# Designing an antibody Fv against a HicB-like antitoxin

Target, a HicB-like antitoxin domain-containing protein from Bacteria candidate phyla: MKVLNYNVYLQKAEEGGFIVSAPALPGCSTQGETKEKALAMIKDAIEGYIASLKKHREPIPTDKAEIEKVSVSV

Starting heavy (HC) and light (LC) chains, each numbered sequentially: VH: DVQLVESGGGLVQPGGSRKLSCAASGFTVISYDMHWVRQAPEMGLEWVAYIMKEENFQYYGDTVKGRFTISRDNPKNTLFLQMTSLRSEDTAMYYCAREGDGDKYGHRTIAYWGQGTSVTVSS VL: NIMLTQSPSSLAVSAGERVTMSCKSTQSLSIFGGRIDLLAWYQQKPGQSPKLLIYWASDRASGVPDRFTGSGSGTDFTLTINSVQPEDLAVYYCHQSKDPSTFGGGTKLEIK

Modelled complex:
């Protein structure tokens, strides 16, 4: 069994709940009413996304991103 | 081999309750999304509920929301459907089903089905 | 709620004929930026449990004959049987799994 790791971006939605996406997998996003549910849903979505890449013999992207905060004065 | 065997059906009075069981073998129920789907006599398929793999999140069809509860017993490798406030419209064959493997049957499919257990709601 | 409408509700054809049936969704079933559609087709023969035929709109499940072809995207989908055989007598259901899960009403296929 091979384990792949993907960074996900979690955002609070204006009407409540959460929107979550995997930037290394373009178009891979989902939602959940709570943070925990949204994370479970994006894990499921990533698995489906990778299954579609395998089925169509496309390369599976690796997530090489680093998350950094920078401070700016405005 | 994947097998799903439903039980617990039978005749029940309107307003009554019933708990259906689905004994699974050849896989562990926590590792897959598990579903209940029903079919009234001479009617089409109606999705009832699913419980998300690895998690305790459940989803329900509008016609059963608030009355039915899907659950699993992981040590016993068994899926359940607790039904309450039963109506004549709930009369159906109830199928236990498992999602397909993503690399064989795609994402979010219902690939393995039991034989069903019949529930009749009648006076 | 995502609703699926299948047409026709029933049809009868002779063995060897080509059959098409339609499934229309009230909302797009495309996900992953259009990479797949969460639309599946199921076959239910008399007295049997349903069987998965097609997933992701157009991919055949293991063991399904190549006379079965799924097509379409977004909201409009078609199942085609390219030379109907006597054993294809069944009801065919489309199914969406985008939010959360809905079956269409079915198309009953009979062989004359």
């Amino acid at each position: 069994m091979k384990v792949l790791n993907y960074n996900v971006y979690l955002q609070k939605a204006e009407e409540g709940g959460f929107i979550v996406s995997a930037p290394a997998l373009p178009g891979c996003s989902t939602q959940g009413e709570t943070k925990e549910k949204a994370l479970a849903m994006i894990k499921d979505a990533i698995e489906g996304y990778i299954a579609s890449l395998k089925k169509h013999r496309e390369p599976i992207p690796t997530d090489k991103a680093e998350i950094e905060k920078v401070s700016v004065s405005v | 081999d994947v097998q799903l065997v439903e039980s617990g059906g039978g005749l029940v009075q309107p307003g009554g309750s019933r708990k259906l069981s689905c004994a699974a073998s050849g896989f562990t129920v926590i590792s897959y999304d598990m579903h209940w789907v029903r079919q009234a006599p001479e009617m089409g398929l109606e999705w009832v509920a699913y419980i998300m793999k690895e998690e305790n999140f459940q989803y329900y069809g509008d016609t059963v929301k608030g009355r039915f509860t899907i659950s699993r017993d992981n040590p016993k490798n068994t899926l359940f459907l607790q039904m309450t406030s039963l109506r004549s419209e709930d009369t159906a064959m109830y199928y236990c089903a498992r999602e397909g493997d993503g690399d064989k049957y795609g994402h979010r499919t219902i690939a393995y089905w039991g034989q069903g257990t019949s529930v009749t709601v009648s006076s | 709620n995502i609703m699926l409408t299948q047409s026709p509700s029933s049809l009868a054809v002779s063995a060897g004929e080509r059959v098409t049936m339609s499934c229309k969704s009230t909302q797009s079933l495309s996900i992953f930026g259009g990479r797949i559609d969460l639309l599946a087709w199921y076959q239910q023969k008399p007295g049997q449990s349903p069987k998965l035929l097609i997933y992701w709109a157009s991919d055949r499940a293991s063991g399904v004959p190549d006379r079965f072809t799924g097509s379409g995207s977004g909201t409009d989908f078609t199942l085609t049987i390219n030379s109907v055989q006597p054993e294809d007598l069944a009801v065919y259901y489309c199914h969406q799994s985008k939010d959360p899960s809905t079956f269409g009403g079915g198309t009953k296929l009979e062989i004359k």

All structures and effects on binding are computed estimates, untested by experiment.

## Mutant 1

What does glycine in place of HC Lys53 do?

Result: Predicted affinity is lower. In CDR-H2, the lysine forms a salt bridge with Glu47 on a helical stretch of the target. Glycine makes no stable contact, so the lost charge pair probably explains the drop. The starting design remains the parent sequence.

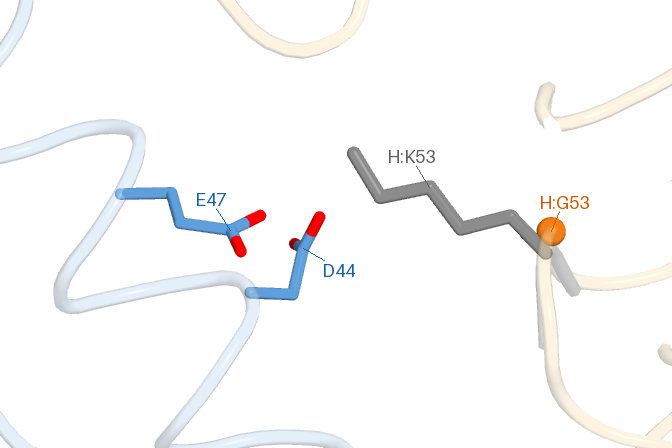
Glycine (orange) in place of HC Lys53 (gray), with target Asp44 and Glu47 (blue). These views use one predicted model apiece and draw its polar contacts as dashes; the text follows the consensus of the predictions, so the two can differ.

## Mutant 2

How does asparagine in place of HC Phe57 fare together with valine in place of LC Phe32?

Result: The pair ranks worse and is discarded. HC Phe57 lies against target Glu36, Lys37 and Ala40, whereas asparagine only grazes the latter two. In CDR-L1, Phe32 covers target Cys28, Ala45, Gly48 and Tyr49, and valine misses Gly48. Neighboring CDR-H2 contacts also disappear, despite new hydrogen bonds to the target backbone elsewhere. Lost aromatic surface is a plausible cause, but neither change can be singled out.

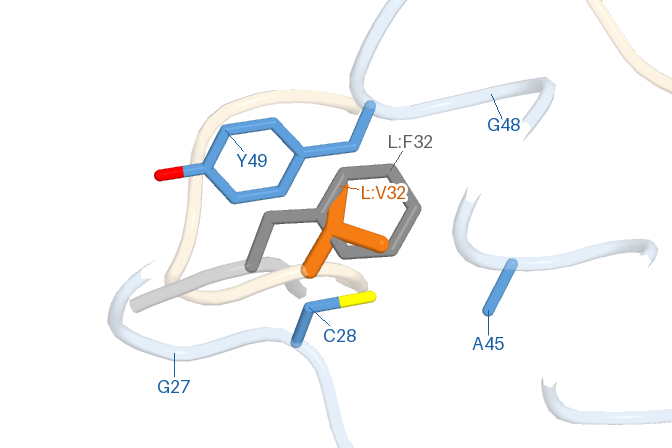
Valine in place of LC Phe32, with target Gly27, Cys28, Ala45, Gly48 and Tyr49.

## Mutant 3

What follows from glutamine in place of HC Tyr59?

Result: The change is predicted to be neutral and is not kept. The CDR-H2 tyrosine rests on target Lys37, which glutamine only brushes. That packing appears to contribute little.

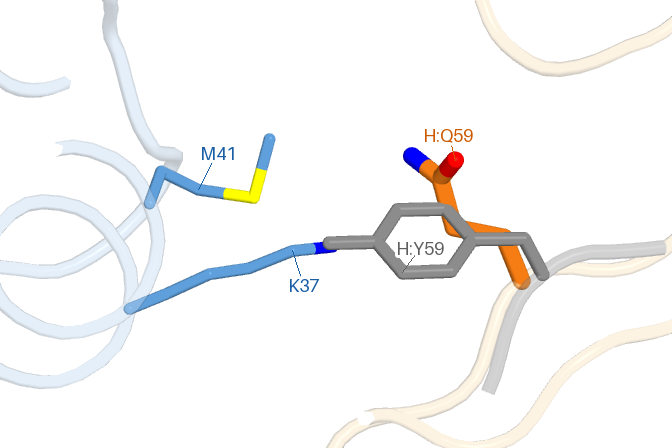
Glutamine in place of HC Tyr59, with target Lys37 and Met41.

## Mutant 4

What is the effect of histidine in place of HC Asp33?

Result: This mutant comes out ahead in the prediction and becomes the parent sequence. The CDR-H1 aspartate sits close to target Asp44, putting negative charges side by side. Histidine instead packs against Asp44 and hydrogen bonds to it, probably turning a repulsion into an attraction.

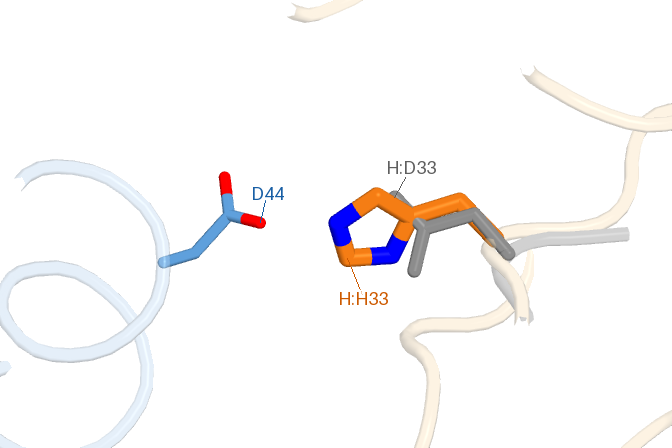
Histidine in place of HC Asp33, with target Asp44.

## Mutant 5

What happens with isoleucine in place of both LC Phe32 and LC Tyr55?

Result: Predicted affinity is much lower, so the parent sequence stays. Ile32 retains target Cys28, Gly48 and Tyr49 but loses Ala45. In the framework, Ile55 gives up the tyrosine's faint contact with target Lys55. A new salt bridge from HC Arg108 to target Asp44 and a backbone hydrogen bond to target Gly27 do not compensate. A branched side chain may fit position 32 poorly, though the framework change could also contribute.

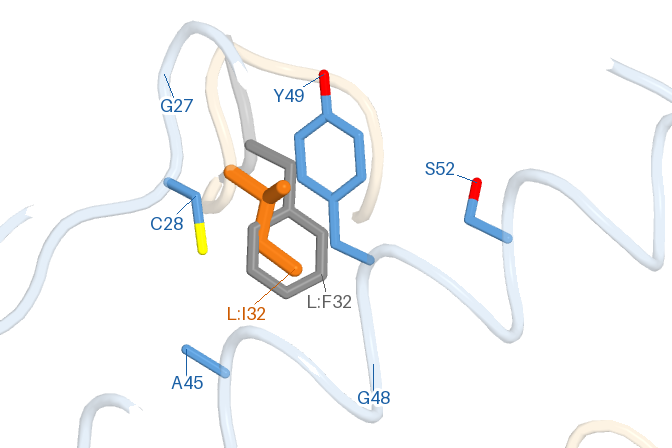
Isoleucine in place of LC Phe32, with target Gly27, Cys28, Ala45, Gly48, Tyr49 and Ser52.

## Mutant 6

How does CDR-H3 respond to valine in place of HC Gly102 and tyrosine in place of HC His107?

Result: The mutant is a better predicted binder, and both changes enter the parent sequence. Tyr107 keeps the histidine's contacts with target Asp44 and Gly48 and adds Ala45. Gly102 only skims target Ala51, while valine also comes lightly against Glu47 and Gly48. Elsewhere, HC Lys53 gains a salt bridge to target Asp44, and LC Arg35 shifts its packing from target Tyr49 to Leu53. Larger side chains may better cover this helical surface, left open by its small alanines and glycine, but the credit belongs to the pair.

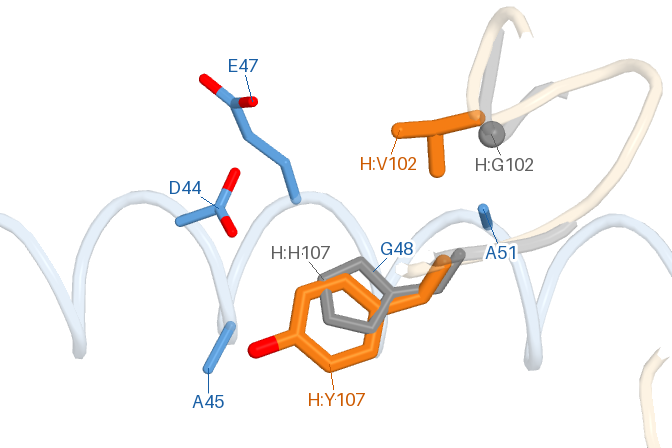
Tyrosine in place of HC His107 and valine in place of HC Gly102, with target Asp44, Ala45, Glu47, Gly48 and Ala51.

## Mutant 7

What does leucine in place of LC Asp59 do?

Result: Predicted affinity is about the same, and the change is not adopted. In the parent sequence, this CDR-L2 aspartate forms a salt bridge with target Lys55, which leucine hardly reaches. Meanwhile, HC Asp103 pairs with target Lys54 and LC Arg35 regains packing on target Tyr49, possibly offsetting the loss.

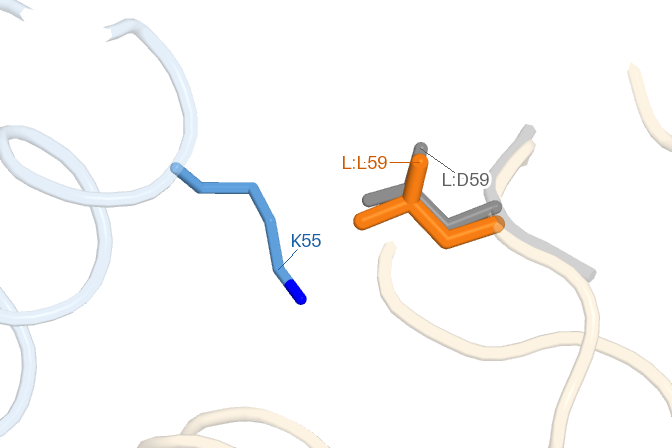
Leucine in place of LC Asp59, with target Lys55.

## Mutant 8

What about phenylalanine in place of LC Asp59?

Result: It ranks level with the parent sequence, which is retained. The ring lies against target Lys55, replacing the salt bridge with packing, and HC Asp103 and LC Arg35 make the same gains as in Mutant 7. With acidic, aliphatic and aromatic residues faring alike, this position appears permissive.

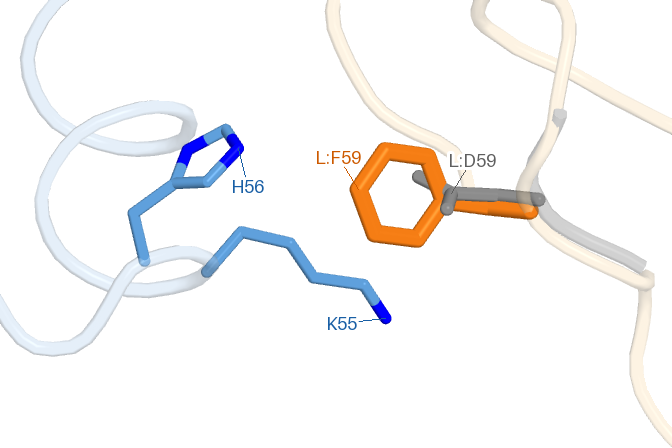
Phenylalanine in place of LC Asp59, with target Lys55 and His56.

## Mutant 9

How does serine in place of HC Asp103 fare?

Result: The prediction hardly moves, and aspartate stays. This CDR-H3 residue has only glancing contact with target Ala51 and Lys54 in the parent sequence, and serine has no lasting contact. The salt bridge that Asp103 forms in some models therefore seems dispensable.

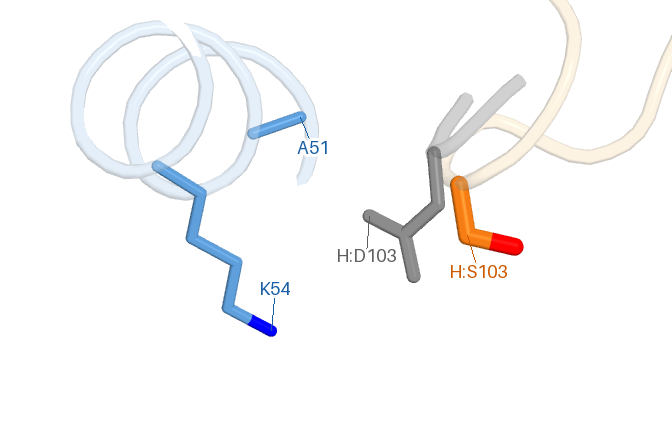
Serine in place of HC Asp103, with target Ala51 and Lys54.

## Mutant 10

What is the effect of asparagine in place of both HC Tyr59 and HC Tyr107?

Result: The pair is predicted to be neutral and is not carried forward. Asn59 loses the tyrosine's packing, here on target Lys37 and Met41. Asn107 keeps target Gly48 but loses Asp44 and Ala45. The salt bridge from HC Lys53 to target Asp44 also goes, as does LC Arg35's packing on target Leu53. The contacts do not explain why these losses cost so little, and the outcome cautions against crediting Tyr107 alone for Mutant 6.

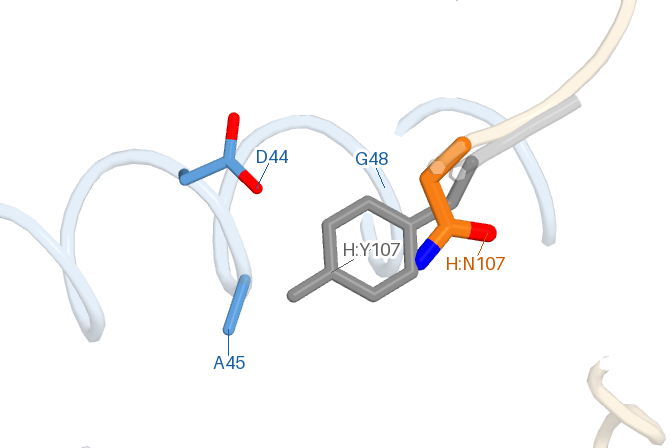
Asparagine in place of HC Tyr107, with target Asp44, Ala45 and Gly48.

## Mutant 11

What follows from tryptophan in place of LC Phe32 with phenylalanine in place of LC Arg35?

Result: The mutant falls far behind in the prediction and is dropped. Despite its size, tryptophan loses target Ala45 while keeping Cys28, Gly48 and Tyr49. Arg35, also in CDR-L1, hydrogen bonds to target Tyr49, packs on Leu53 and forms a salt bridge with Glu58. Its replacement lies against target Ser52, Leu53 and His56 but cannot make those polar bonds. Either change may be responsible, and a new hydrogen bond from HC Tyr107 to target Asp44 does not rescue the pair.

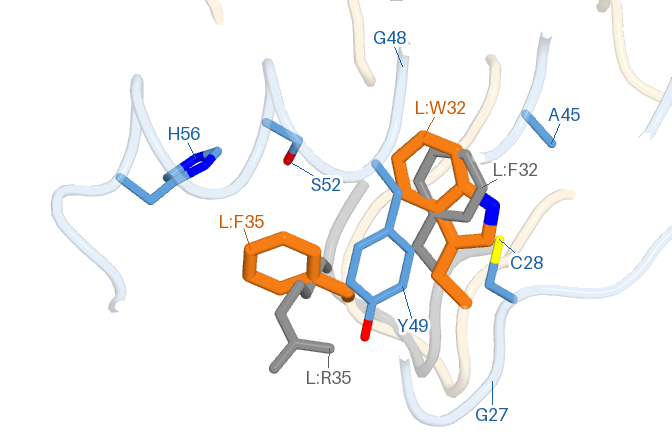
Tryptophan in place of LC Phe32 and phenylalanine in place of LC Arg35, with target Gly27, Cys28, Ala45, Gly48, Tyr49, Ser52 and His56.

## Mutant 12

What happens with threonine in place of HC Gln58?

Result: The mutant ranks about the same, leaving the parent sequence unchanged. Both residues only graze target Lys37, so this CDR-H2 position probably has little to gain or lose from the swap.

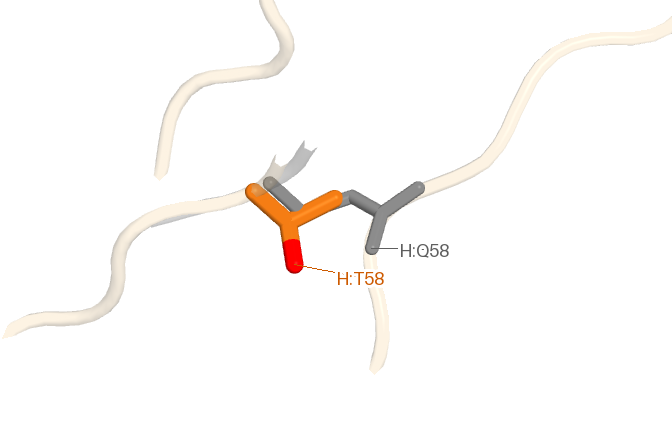
Threonine in place of HC Gln58, with no target residue near enough to be drawn.

## Mutant 13

How does arginine in place of HC Tyr107 fare alongside leucine in place of LC Phe32?

Result: This is a far poorer predicted binder, and neither change is kept. In the parent sequence, both aromatic rings meet target Ala45 and Gly48. Replacing them together may disrupt that shared patch, but the mutant's placement on the target is too uncertain to assign new contacts or a cause.

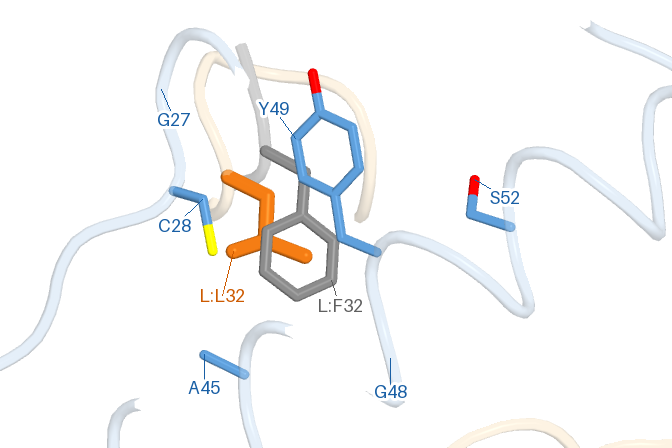
Leucine in place of LC Phe32, with target Gly27, Cys28, Ala45, Gly48, Tyr49 and Ser52.

## Mutant 14

What does glutamate in place of HC Tyr50 do?

Result: Predicted affinity is essentially unchanged, and tyrosine stays. This CDR-H2 residue makes only marginal contact with target Met41, and glutamate makes no stable one, while HC Asp103 picks up its salt bridge to target Lys54. The position seems peripheral enough to tolerate a charge.

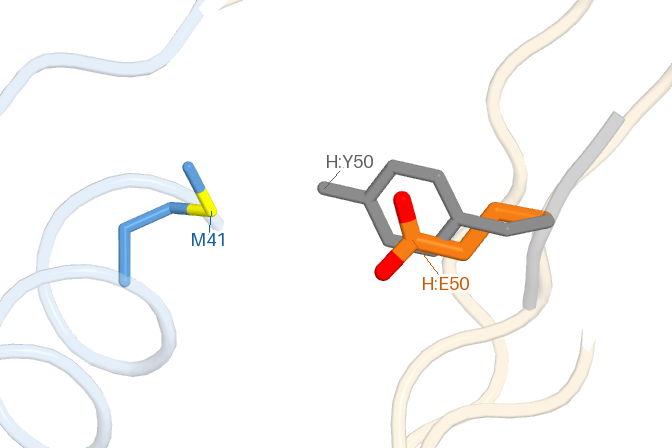
Glutamate in place of HC Tyr50, with target Met41.

## Mutant 15

What is the effect of asparagine in place of LC Phe32?

Result: The change is predicted to be strongly deleterious and is rejected. Asparagine keeps target Tyr49 and adds a hydrogen bond to Ser52, but loses Cys28, Ala45 and Gly48. Made alone, this change shows that position 32 matters in the prediction. A small polar group apparently cannot replace a flat ring on this largely nonpolar patch.

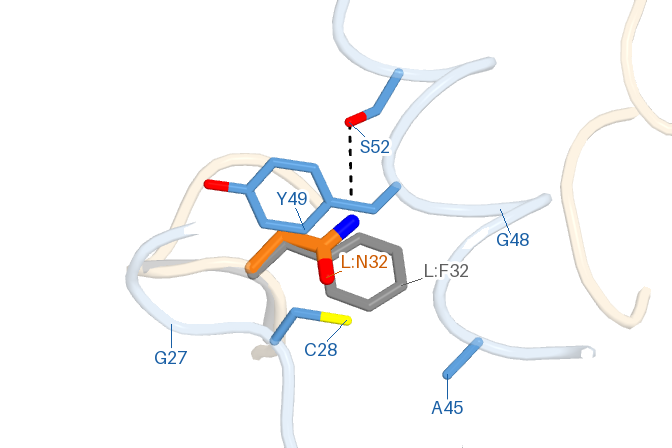
Asparagine in place of LC Phe32, with target Gly27, Cys28, Ala45, Gly48, Tyr49 and Ser52.

## Mutant 16

How does aspartate in place of LC Arg35 fare?

Result: It ranks worse, so arginine is retained. Aspartate only brushes target Ser52 and His56, giving up the Tyr49 hydrogen bond, the Leu53 packing and the Glu58 salt bridge. New bonds from HC Tyr107 and Arg108 to target Asp44 do not make up for this. Arginine's reach and positive charge both seem suited to the site.

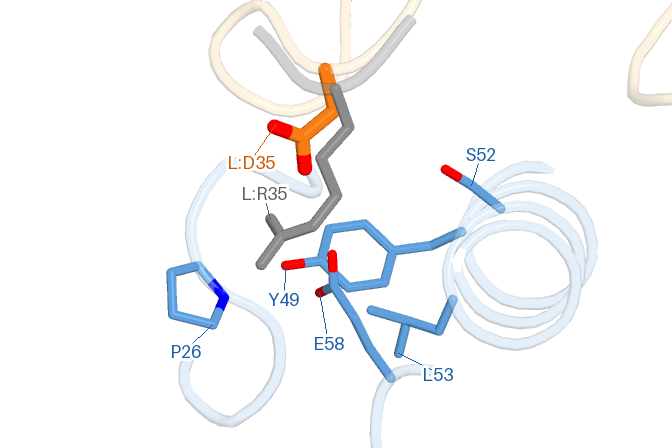
Aspartate in place of LC Arg35, with target Pro26, Tyr49, Ser52, Leu53 and Glu58.

## Mutant 17

What follows from glutamine in place of LC Gly33?

Result: Predicted affinity is higher, and the change joins the parent sequence. The CDR-L1 glycine only skims Pro26 and Gly27 in a target loop. Glutamine supplies a side chain that packs against Pro26, probably extending the contact surface beside LC Phe32.

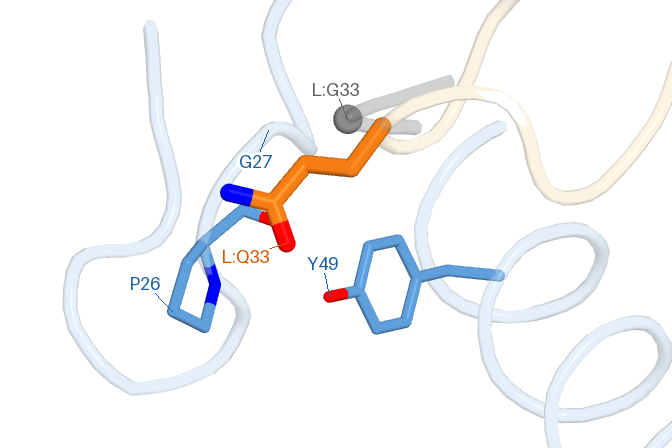
Glutamine in place of LC Gly33, with target Pro26, Gly27 and Tyr49.

## The final design

Mutant 17 is the best design overall, carrying HC His33, Val102 and Tyr107 and LC Gln33. It ranks far better than the starting design, and its interface is predicted with confidence.

Final sequence: VH: DVQLVESGGGLVQPGGSRKLSCAASGFTVISYHMHWVRQAPEMGLEWVAYIMKEENFQYYGDTVKGRFTISRDNPKNTLFLQMTSLRSEDTAMYYCAREGDVDKYGYRTIAYWGQGTSVTVSS VL: NIMLTQSPSSLAVSAGERVTMSCKSTQSLSIFQGRIDLLAWYQQKPGQSPKLLIYWASDRASGVPDRFTGSGSGTDFTLTINSVQPEDLAVYYCHQSKDPSTFGGGTKLEIK

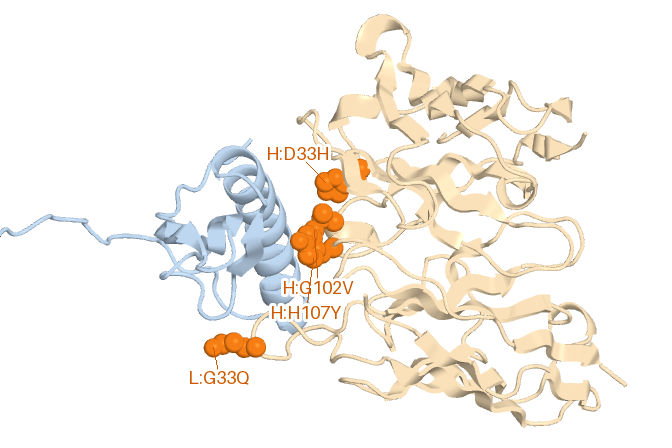
The whole final complex, with the target pale blue, the binder pale orange and side chains that differ from the start as orange spheres.

## What this target wants from a binder

The predictions favor phenylalanine at LC 32, covering target Cys28, Ala45, Gly48 and Tyr49. Every mutant replacing it ranks worse, although only asparagine is tested alone. Nearby, they favor arginine at LC 35 to reach target Tyr49 and Glu58, and glutamine over glycine at LC 33 to meet Pro26.

The target's acidic helical residues call for complementary partners: histidine at HC 33 for Asp44 and lysine at HC 53 for Glu47. HC Val102 and Tyr107 are favored as a pair. HC Met52 and Phe57 pack around target Ala40, and LC Trp56 covers Ala51, Ser52 and Lys55, but their individual contributions are untested. HC 50, 58, 59 and 103 and LC 59 tolerate the changes tried without predicted gain.

The predictions argue against placing acidic side chains opposite target Asp44 or Glu58, removing the positive charge facing Glu47, or trading the ring at LC 32 for a small polar group.